The binder covers a patch of a peptidyl-prolyl cis-trans isomerase where several strands meet the surrounding loops. Leucine, isoleucine and aromatic side chains lie there beside an aspartate, an arginine, a histidine and several amides. The binder is a nanobody, and all three of its binding loops, CDR1, CDR2 and CDR3, reach this surface.

Target sequence: MQIADGTLVAMDYALKDDDGNLIDQSQPGKPLAYLHGHRNIIPGLESALTGKQTGDSLEVRVEPSQGYGEFNSAMEQIIPRERFEGVDQLEVGMQFQAGTEQGPVTVRVTKVEGDSVTVDGNHPLAGKHLNFAVTITEVRAATEEELSQNSDNSGGGCCGGGGGEGGGCCNDPAEESATDAKSEGDGS

Starting nanobody: EVQLVESGGGVVQPGRSLRLSCAASEFTISYFNMHWVRQAPGKGLEWIGNIDEYGNTNYNPSLKSLVTISRDDSTNTLYLQMNSLRAEDTAIYYCAKDKFLIPPRPGPDLDGYWGKGTLVTVSS

Here is the predicted structure of the unmutated complex.
């Protein structure tokens, strides 16, 4: 079976940056499983896997626009050191909350030069090319239950605050087995 | 191979504080949403909180005044600070790494990678 929308795909992978640094990998014998065509993995990898089948191995280089996004220079700022009140030793890698109109966001210090401090609010993988080595271990048709539970998982809805506020706001496990057709009042 | 190793558990008296560590290898923790989860004897998993790839922390509302999650990127280590421990805090404490899947899911990814756990016993 070839990978297409509505297939459940299992794969072994290793992910590295362009410098060869290991970002992530699957555990031996524990492949990553995902539902194809439902935004469950980054778009550049999903596109490259379309049409592949069990046993295929490939290397995929994903551009930032198809991965975790382009680096946004507007989220990187140079701030005077005196703005960091109460910090005696300011070092690269330190994180601070910065107030925005959408609420607090975390920024990371990326550079300290004398009285100038560079901070960055980008996703850590923004602007990075992602180099995957993938082996497809299984491809099967997803069940109707899997399709209904994972359809349109874009954006995270009520958990969107970027901060990953937990506490079950988007999880409704009580309905996962209740595919009751009576609830399909499809006027919306 | 990906490894998460929790440490710092043990027997502590009620009212005391304890800091747990989770040492990560074969991946970079600052790129991932990381969780602390616990399981008391005879009970299900209870989510404690997370620190996401941006460094934002979120906590189970019932625990938020008692716990703090942090990480040290230079040692690739996740921490859980627990204060004012109670007997009901007796549990096995796990750290967990989410998959690279997009979008991130609320709560821990049960199919993600989990450490072996460290036992905390709060007894007088």
């Amino acid at each position: 079976m070839q990978i297409a929308d509505g297939t459940l795909v299992a794969m072994d992978y290793a992910l590295k940056d362009d410098d060869g640094n290991l970002i992530d990998q699957s555990q031996p014998g524990k492949p990553l499983a995902y539902l194809h065509g439902h935004r469950n993995i980054i778009p550049g990898l999903e596109s490259a896997l379309t049409g592949k089948q069990t046993g295929d191995s490939l290397e995929v280089r994903v551009e930032p626009s198809q991965g975790y996004g382009e680096f946004n220079s507007a989220m990187e700022q140079i701030i005077p050191r005196e703005r960091f009140e109460g910090v005696d030793q300011l070092e690269v890698g330190m994180q601070f909350q910065a107030g925005t109109e959408q609420g607090p966001v975390t920024v990371r210090v990326t550079k300290v030069e004398g009285d100038s401090v560079t901070v960055d609010g980008n996703h850590p993988l923004a602007g990075k090319h992602l180099n995957f080595a993938v082996t497809i271990t299984e491809v099967r048709a997803a069940t109707e239950e899997e399709l209904s539970q994972n359809s349109d998982n874009s954006g995270g809805g009520c958990c969107g605050g970027g901060g990953g506020e937990g506490g079950g706001c988007c999880n409704d496990p009580a309905e996962e087995s209740a595919t009751d057709a009576k609830s399909e009042g499809d006027g919306s | 191979e990906v490894q998460l190793v929790e440490s710092g558990g043990g027997v502590v008296q009620p009212g005391r504080s304890l800091r747990l560590s989770c040492a990560a290898s074969e991946f970079t923790i600052s790129y991932f949403n990381m969780h602390w989860v616990r399981q008391a004897p005879g009970k299900g998993l209870e989510w404690i909180g997370n620190i996401d790839e941006y460094g934002n922390t979120n906590y189970n509302p019932s625990l938020k005044s008692l716990v703090t999650i942090s990480r040290d990127d230079s040692t690739n280590t996740l921490y859980l600070q627990m204060n004012s421990l109670r007997a009901e805090d007796t549990a096995i404490y796990y750290c967990a790494k989410d998959k690279f899947l997009i979008p991130p899911r609320p709560g821990p990814d049960l199919d993600g990678y989990w450490g072996k756990g460290t036992l905390v016993t709060v007894s007088s």

The complexes are computed models, and the binding outcomes are predicted from them, not measured. Numbering is sequential along each chain and follows no antibody scheme. Target residues are labelled as such, and all others belong to the nanobody. Each candidate is built on the running best, initially the starting nanobody.

## Candidate 1: E53D/R105S

Incorporating E53D/R105S is predicted to reduce affinity sharply. E53 in CDR2 hydrogen-bonds to target H123 and rests against target H123 and P124, while R105 in CDR3 only grazes the surface. Aspartate keeps the charge but is one methylene shorter, so it may fall short of the histidine. The variant has no reliable pose to confirm this, and neither swap is kept.

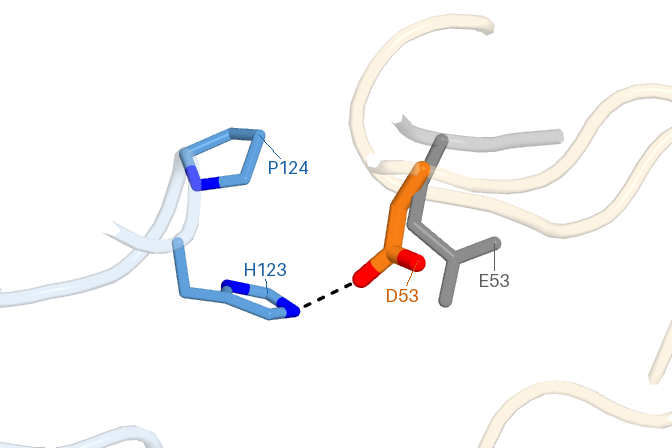
E53D beside target H123 and P124, with the old side chain gray, the new one orange and target residues blue. Dashes in these pictures mark polar contacts in a single prediction; the discussion ignores those that don't recur across predictions.

## Candidate 2: Y54L/Y113T

With Y54L/Y113T in place, predicted binding is weaker than for the running best. Y54 lies against target N122 and H123, and Y113 against target Q27. Both swaps replace a broad ring with a smaller side chain, which may cover less surface. The new contacts are uncertain, and both tyrosines stay.

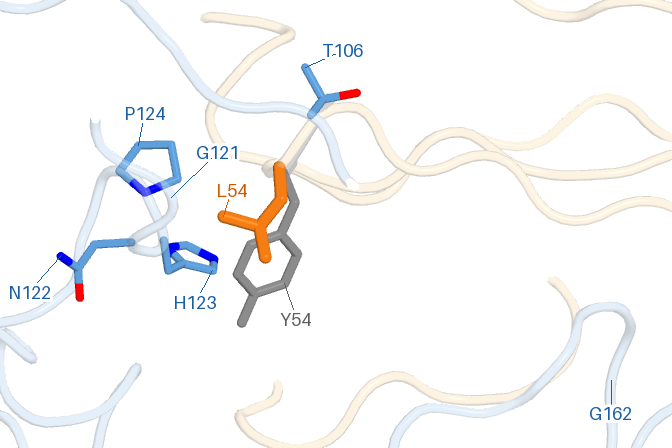
Y54L near target N122, H123 and P124.

## Candidate 3: F32I/N56Q/K97H

For the F32I/N56Q/K97H variant, computed affinity declines. F32 leans on target D24, K97 forms a salt bridge with that same aspartate, and N56 hydrogen-bonds to target T106. Histidine is shorter than lysine and mostly neutral, so a lost salt bridge is plausible. With three swaps and no dependable pose, the cause remains open, and the candidate is dropped.

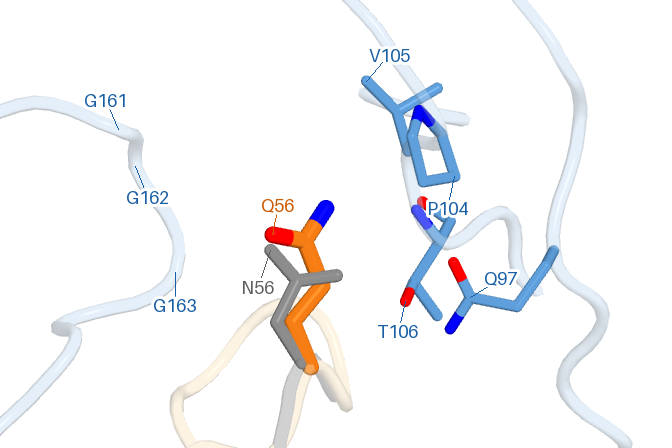
N56Q near target V105 and T106, with the variant laid onto the earlier design's pose.

## Candidate 4: D52E/P103Y

Introduced into the running best, D52E/P103Y severely impairs modelled binding. D52 only brushes target G164, whereas P103 sits against target N153. Tyrosine adds bulk and removes proline's restraint on the backbone, which could reshape CDR3, although the variant cannot be placed with confidence. The starting design stands.

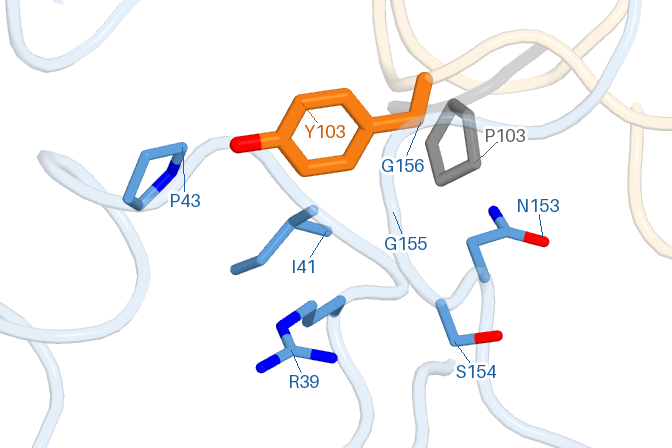
P103Y near target R39, N153 and S154.

## Candidate 5: N58P/K99G/L101F

The N58P/K99G/L101F variant is expected to bind far less avidly than the running best. K99 contacts target L32, L101 contacts target N40, and N58 scarcely reaches target G166. Glycine removes the hydrocarbon stem that lysine can lay against a leucine, while phenylalanine and proline may each strain the local fit. No trustworthy pose separates these possibilities, and all three swaps are discarded.

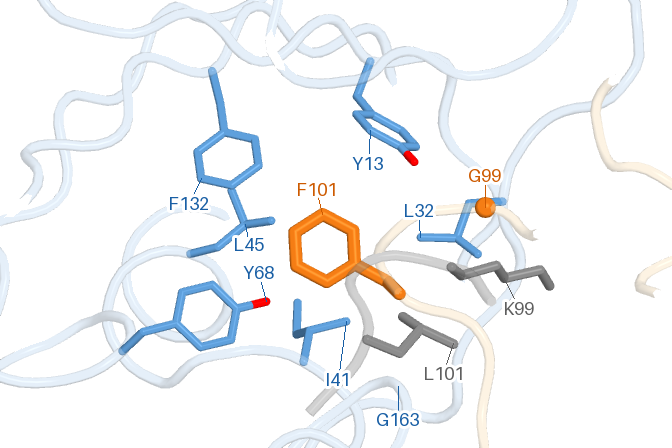
L101F and K99G near target Y13, L32, I41 and Y68.

## Candidate 6: S30R/I102L

The predicted effect of S30R/I102L on affinity is strongly beneficial. S30 hardly meets the target, but R30 lies along target R108. At position 102, isoleucine's contacts with target I42 and Y68 give way to a leucine contact with target N40. The pose shifts, and E26 gains a backbone hydrogen bond to target Q25.

Arginines can stack despite their like charges, and leucine, unbranched at the beta carbon, may let CDR3 settle differently. Neither swap can be credited alone, and the pair enters the running best.

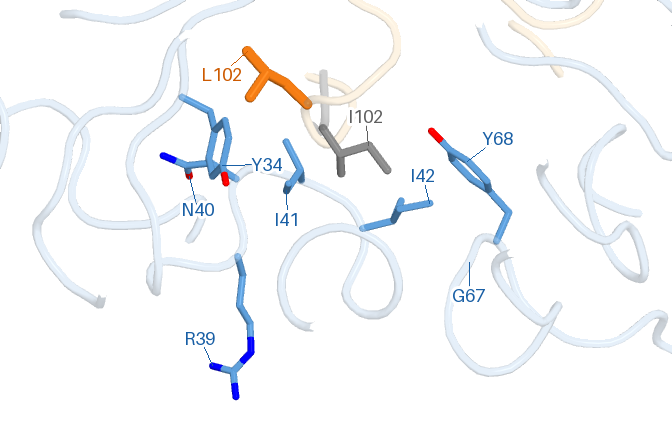
I102L near target N40, I42 and Y68.

## Candidate 7: E26R/R105M/L110I

Incorporating E26R/R105M/L110I is expected to lower affinity. R26 still hydrogen-bonds to target Q25, adds a bond to the backbone of target S26, and spreads over target Q25, Q27 and P28. Position 105 remains marginal, and position 110 has no lasting contact.

As the pose shifts, F27 meets target D24, but V2 loses its contact with target Q25 and its backbone hydrogen bond to target Q27. Local gains may thus come at a neighbour's expense. The swaps are not retained.

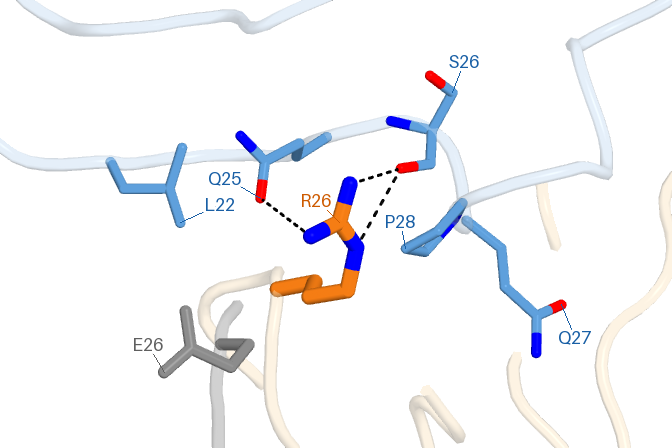
E26R beside target Q25, S26, Q27 and P28.

## Candidate 8: F100Y/D111N

With F100Y/D111N in place, modelled binding is much weaker than for the running best. In that design F100 lightly touches target Y13, L15 and D24, and D111 has no consistent partner on the target. A hydroxyl could be costly in these largely nonpolar surroundings, or losing the charge at 111 could disturb the loop. The variant has no convincing pose and is set aside.

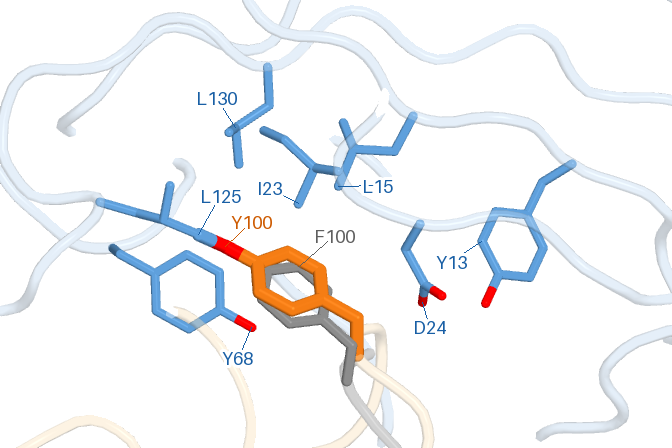
F100Y near target Y13, L15, D24 and Y68.

## Candidate 9: P104H/L110M/Y113V

For the P104H/L110M/Y113V variant, predicted affinity improves. H104 just reaches target C158 where proline had no stable contact, position 110 remains without a regular partner, and V113 meets target Q27 as tyrosine did.

These contacts explain little, so the benefit may be indirect. In the shifted pose, L102 forms a backbone-to-backbone hydrogen bond with target N40 and nestles against target I42. All three swaps join the running best.

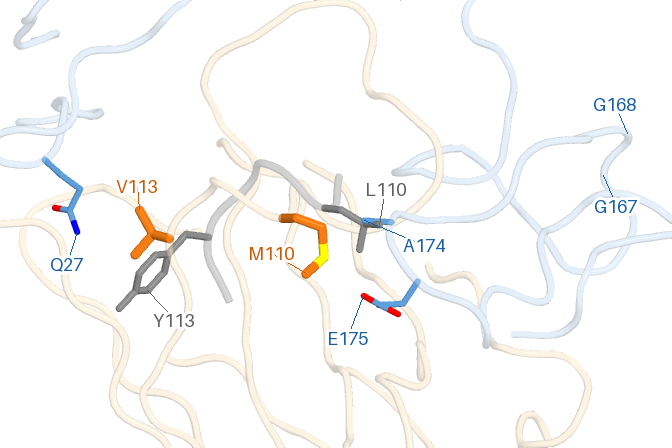
Y113V and L110M, with target Q27, A174 and E175.

## Candidate 10: R30S/L102I/M110L

Made in the running best, the R30S/L102I/M110L swaps greatly impair predicted binding. All three restore starting residues. S30 only skims target P124, and I102 keeps a faint touch on target N40, losing the backbone bond there and the packing against target I42 and Y68. The pose shifts, and E26 loses its backbone bond to target Q25.

Position 110 has no steady contact either way, which again points to R30, L102 or both. The running best is unchanged.

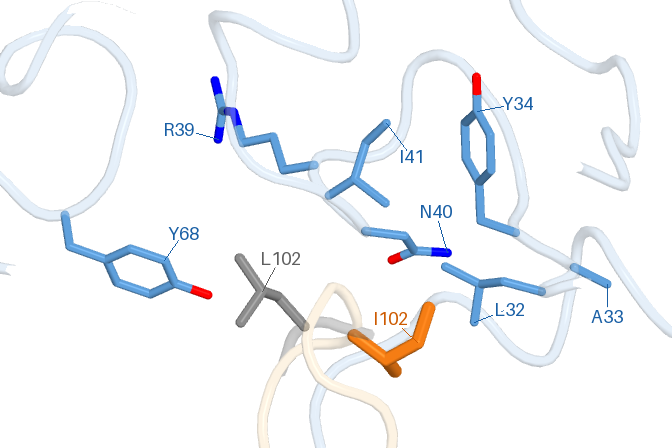
L102I near target N40, I41 and Y68.

## Candidate 11: L102W/P106I

The L102W/P106I variant is predicted to bind less avidly than the running best. L102 engages target N40, I42 and Y68, but W102 finds no lasting contact in the shifted pose, suggesting that the indole is too large for this site. Position 106 also trades packing against target N171 for a glancing contact with target S177. Neither swap goes forward.

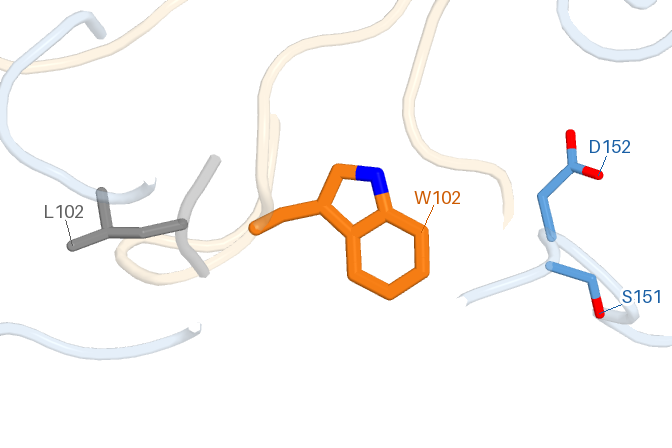
L102W near target S151 and D152, with the old binder laid onto the new pose.

## Candidate 12: D52L/N58D

The expected effect of D52L/N58D on affinity is strongly detrimental. Neither original residue holds a regular contact with the target, and the variant's pose is unresolved, so contacts do not explain the result. D52 and N58 may help to shape CDR2, and both stay.

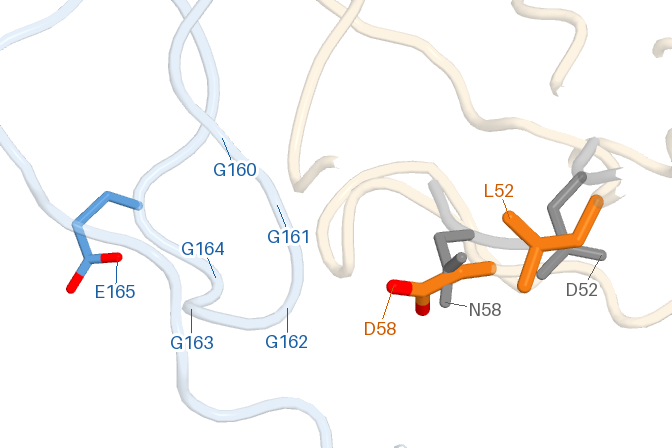
N58D and D52L near the target stretch from G160 to E165.

## Candidate 13: T28N/E53Y

Incorporating T28N/E53Y is predicted to cut affinity steeply. T28 hydrogen-bonds to the backbone of target L22 and pairs its own backbone with that of target I23, while E53 holds target H123. The variant sits in a different pose, with N28 bonded to target Q149, and Y53 resting on target A33 and bonded to target E146. These new bonds apparently do not make up for the original ones, and the candidate is dropped.

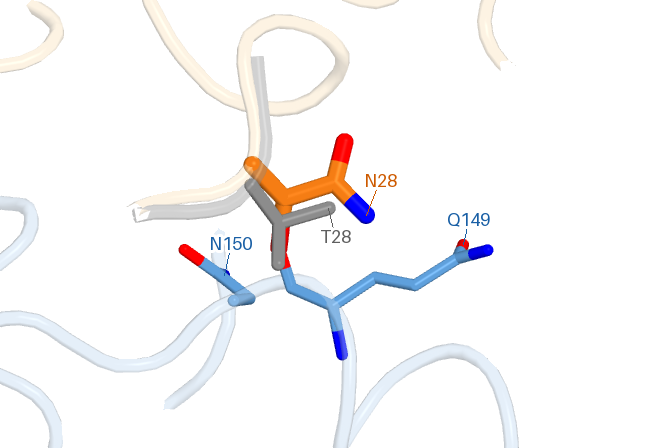
T28N near target Q149 and N150, with the old binder laid onto the new pose.

## Candidate 14: E26P/L101I/P103I

With E26P/L101I/P103I in place, computed binding is far weaker than for the running best. P26 touches target L22 but gives up the hydrogen bonds to target Q25, consistent with proline having neither a polar side chain nor a backbone NH. Position 101 exchanges packing against target L32 and N40 for a backbone bond to target Y68, and I103 meets target S154.

In the shifted pose, V2 and L102 gain some packing, but L102 loses its backbone bond to target N40. The lost bonds may outweigh the gains, and no swap is kept.

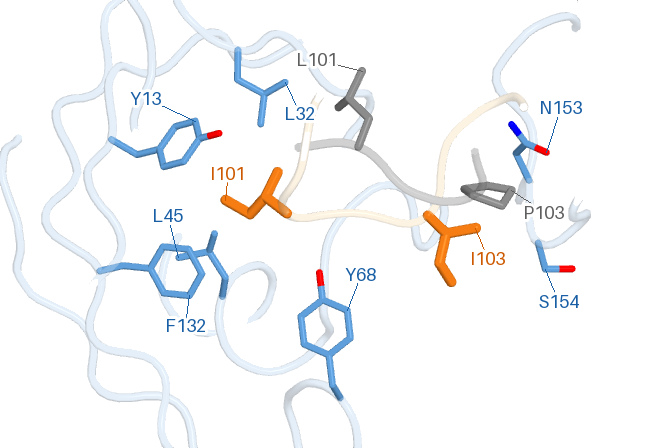
L101I and P103I near target L32, Y68 and S154, with the old binder laid onto the new pose.

## Candidate 15: T28I/E53Y

For the T28I/E53Y variant, modelled affinity falls sharply. The nanobody again takes a different pose, with I28 against target Q149 and Y53 against target L32. Isoleucine keeps threonine's branching but lacks its hydroxyl. E53Y, shared with candidate 13, is a plausible cause, although both candidates also lose T28. The running best stands.

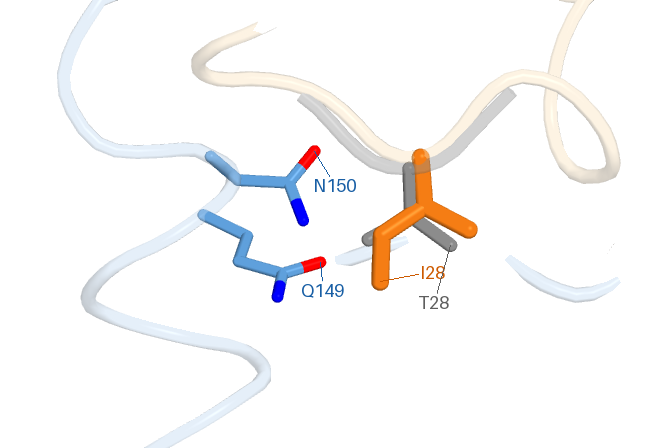
T28I near target Q149 and N150, with the old binder laid onto the new pose.

## Candidate 16: E53Y/F100Y/M110I

Placed in the running best, E53Y/F100Y/M110I impairs predicted binding. The pose is different, and Y53 merely grazes target A33, with no bond to target H123. F100 had rested against target L15, Y68 and F132, whereas Y100 lies along target R39 to I42 and Y68. I110 now meets target T106.

Every candidate carrying Y53 changes pose, suggesting that glutamate helps to orient the nanobody. These swaps are left out.

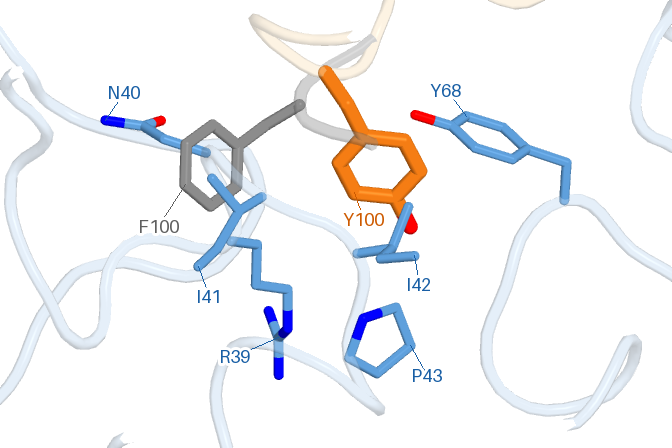
F100Y near target R39, N40, I41, I42 and Y68, with the old binder laid onto the new pose.

## Candidate 17: Y54R/N58R

The Y54R/N58R variant is expected to bind much less avidly than the running best. In a shifted pose, R54 still touches target H123 and bonds to the backbone of target G121, but the packing against target N122 is gone. Position 58 has no stable contact before or after. The missing ring or the added positive charge could be responsible, and neither swap is adopted.

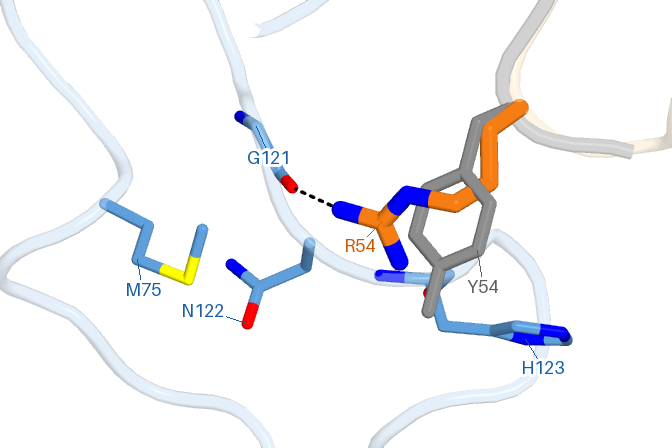
Y54R beside target G121, N122 and H123.

## What the target asks of a binder

The best design overall is candidate 9, which differs from the start by S30R/I102L/P104H/L110M/Y113V. It is predicted to bind far better than the start, and its interface is modelled with confidence.

Final sequence: EVQLVESGGGVVQPGRSLRLSCAASEFTIRYFNMHWVRQAPGKGLEWIGNIDEYGNTNYNPSLKSLVTISRDDSTNTLYLQMNSLRAEDTAIYYCAKDKFLLPHRPGPDMDGVWGKGTLVTVSS

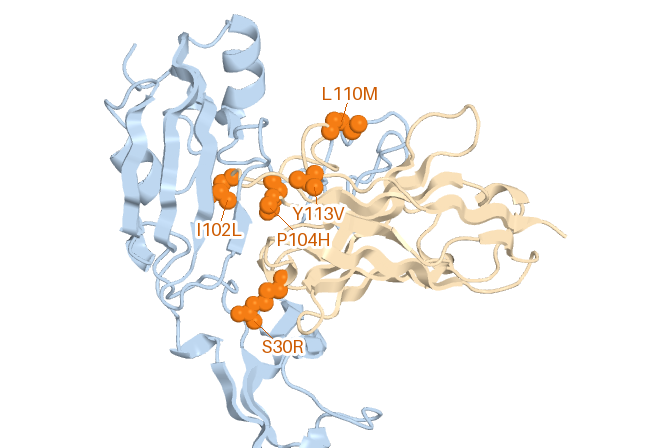
The whole final complex, with the target pale blue, the binder pale orange and side chains that differ from the start as orange spheres.

Because every candidate combines swaps, preferences at single positions are inferences. In CDR3, the predictions favor nonpolar side chains of the appropriate shape: F100 against target L15, Y68 and F132, L101 against target L32 and N40, and L102 against target I42 and Y68, with its backbone bonded to target N40. K97 supplies a positive charge for target D24, while valine suffices at position 113.

In the other loops, the predictions favor hydrogen bonds from E26 to target Q25, from T28 to the backbone of target L22 and I23, from E53 to target H123 and from N56 to target T106, flanked by the aromatic Y31, F32 and Y54. In company with L102, they also favor arginine at position 30, despite the nearby target R108.

They disfavor designs that shorten E53 or make it aromatic, replace T28 or Y54, add a hydroxyl to F100, or put isoleucine or tryptophan at 102. Designs that alter D52, N58 or P103 also fare poorly, however little those residues touch the target. Above all, the predictions favor side chains that preserve the pose and its backbone hydrogen bonds over those that make new contacts at their expense.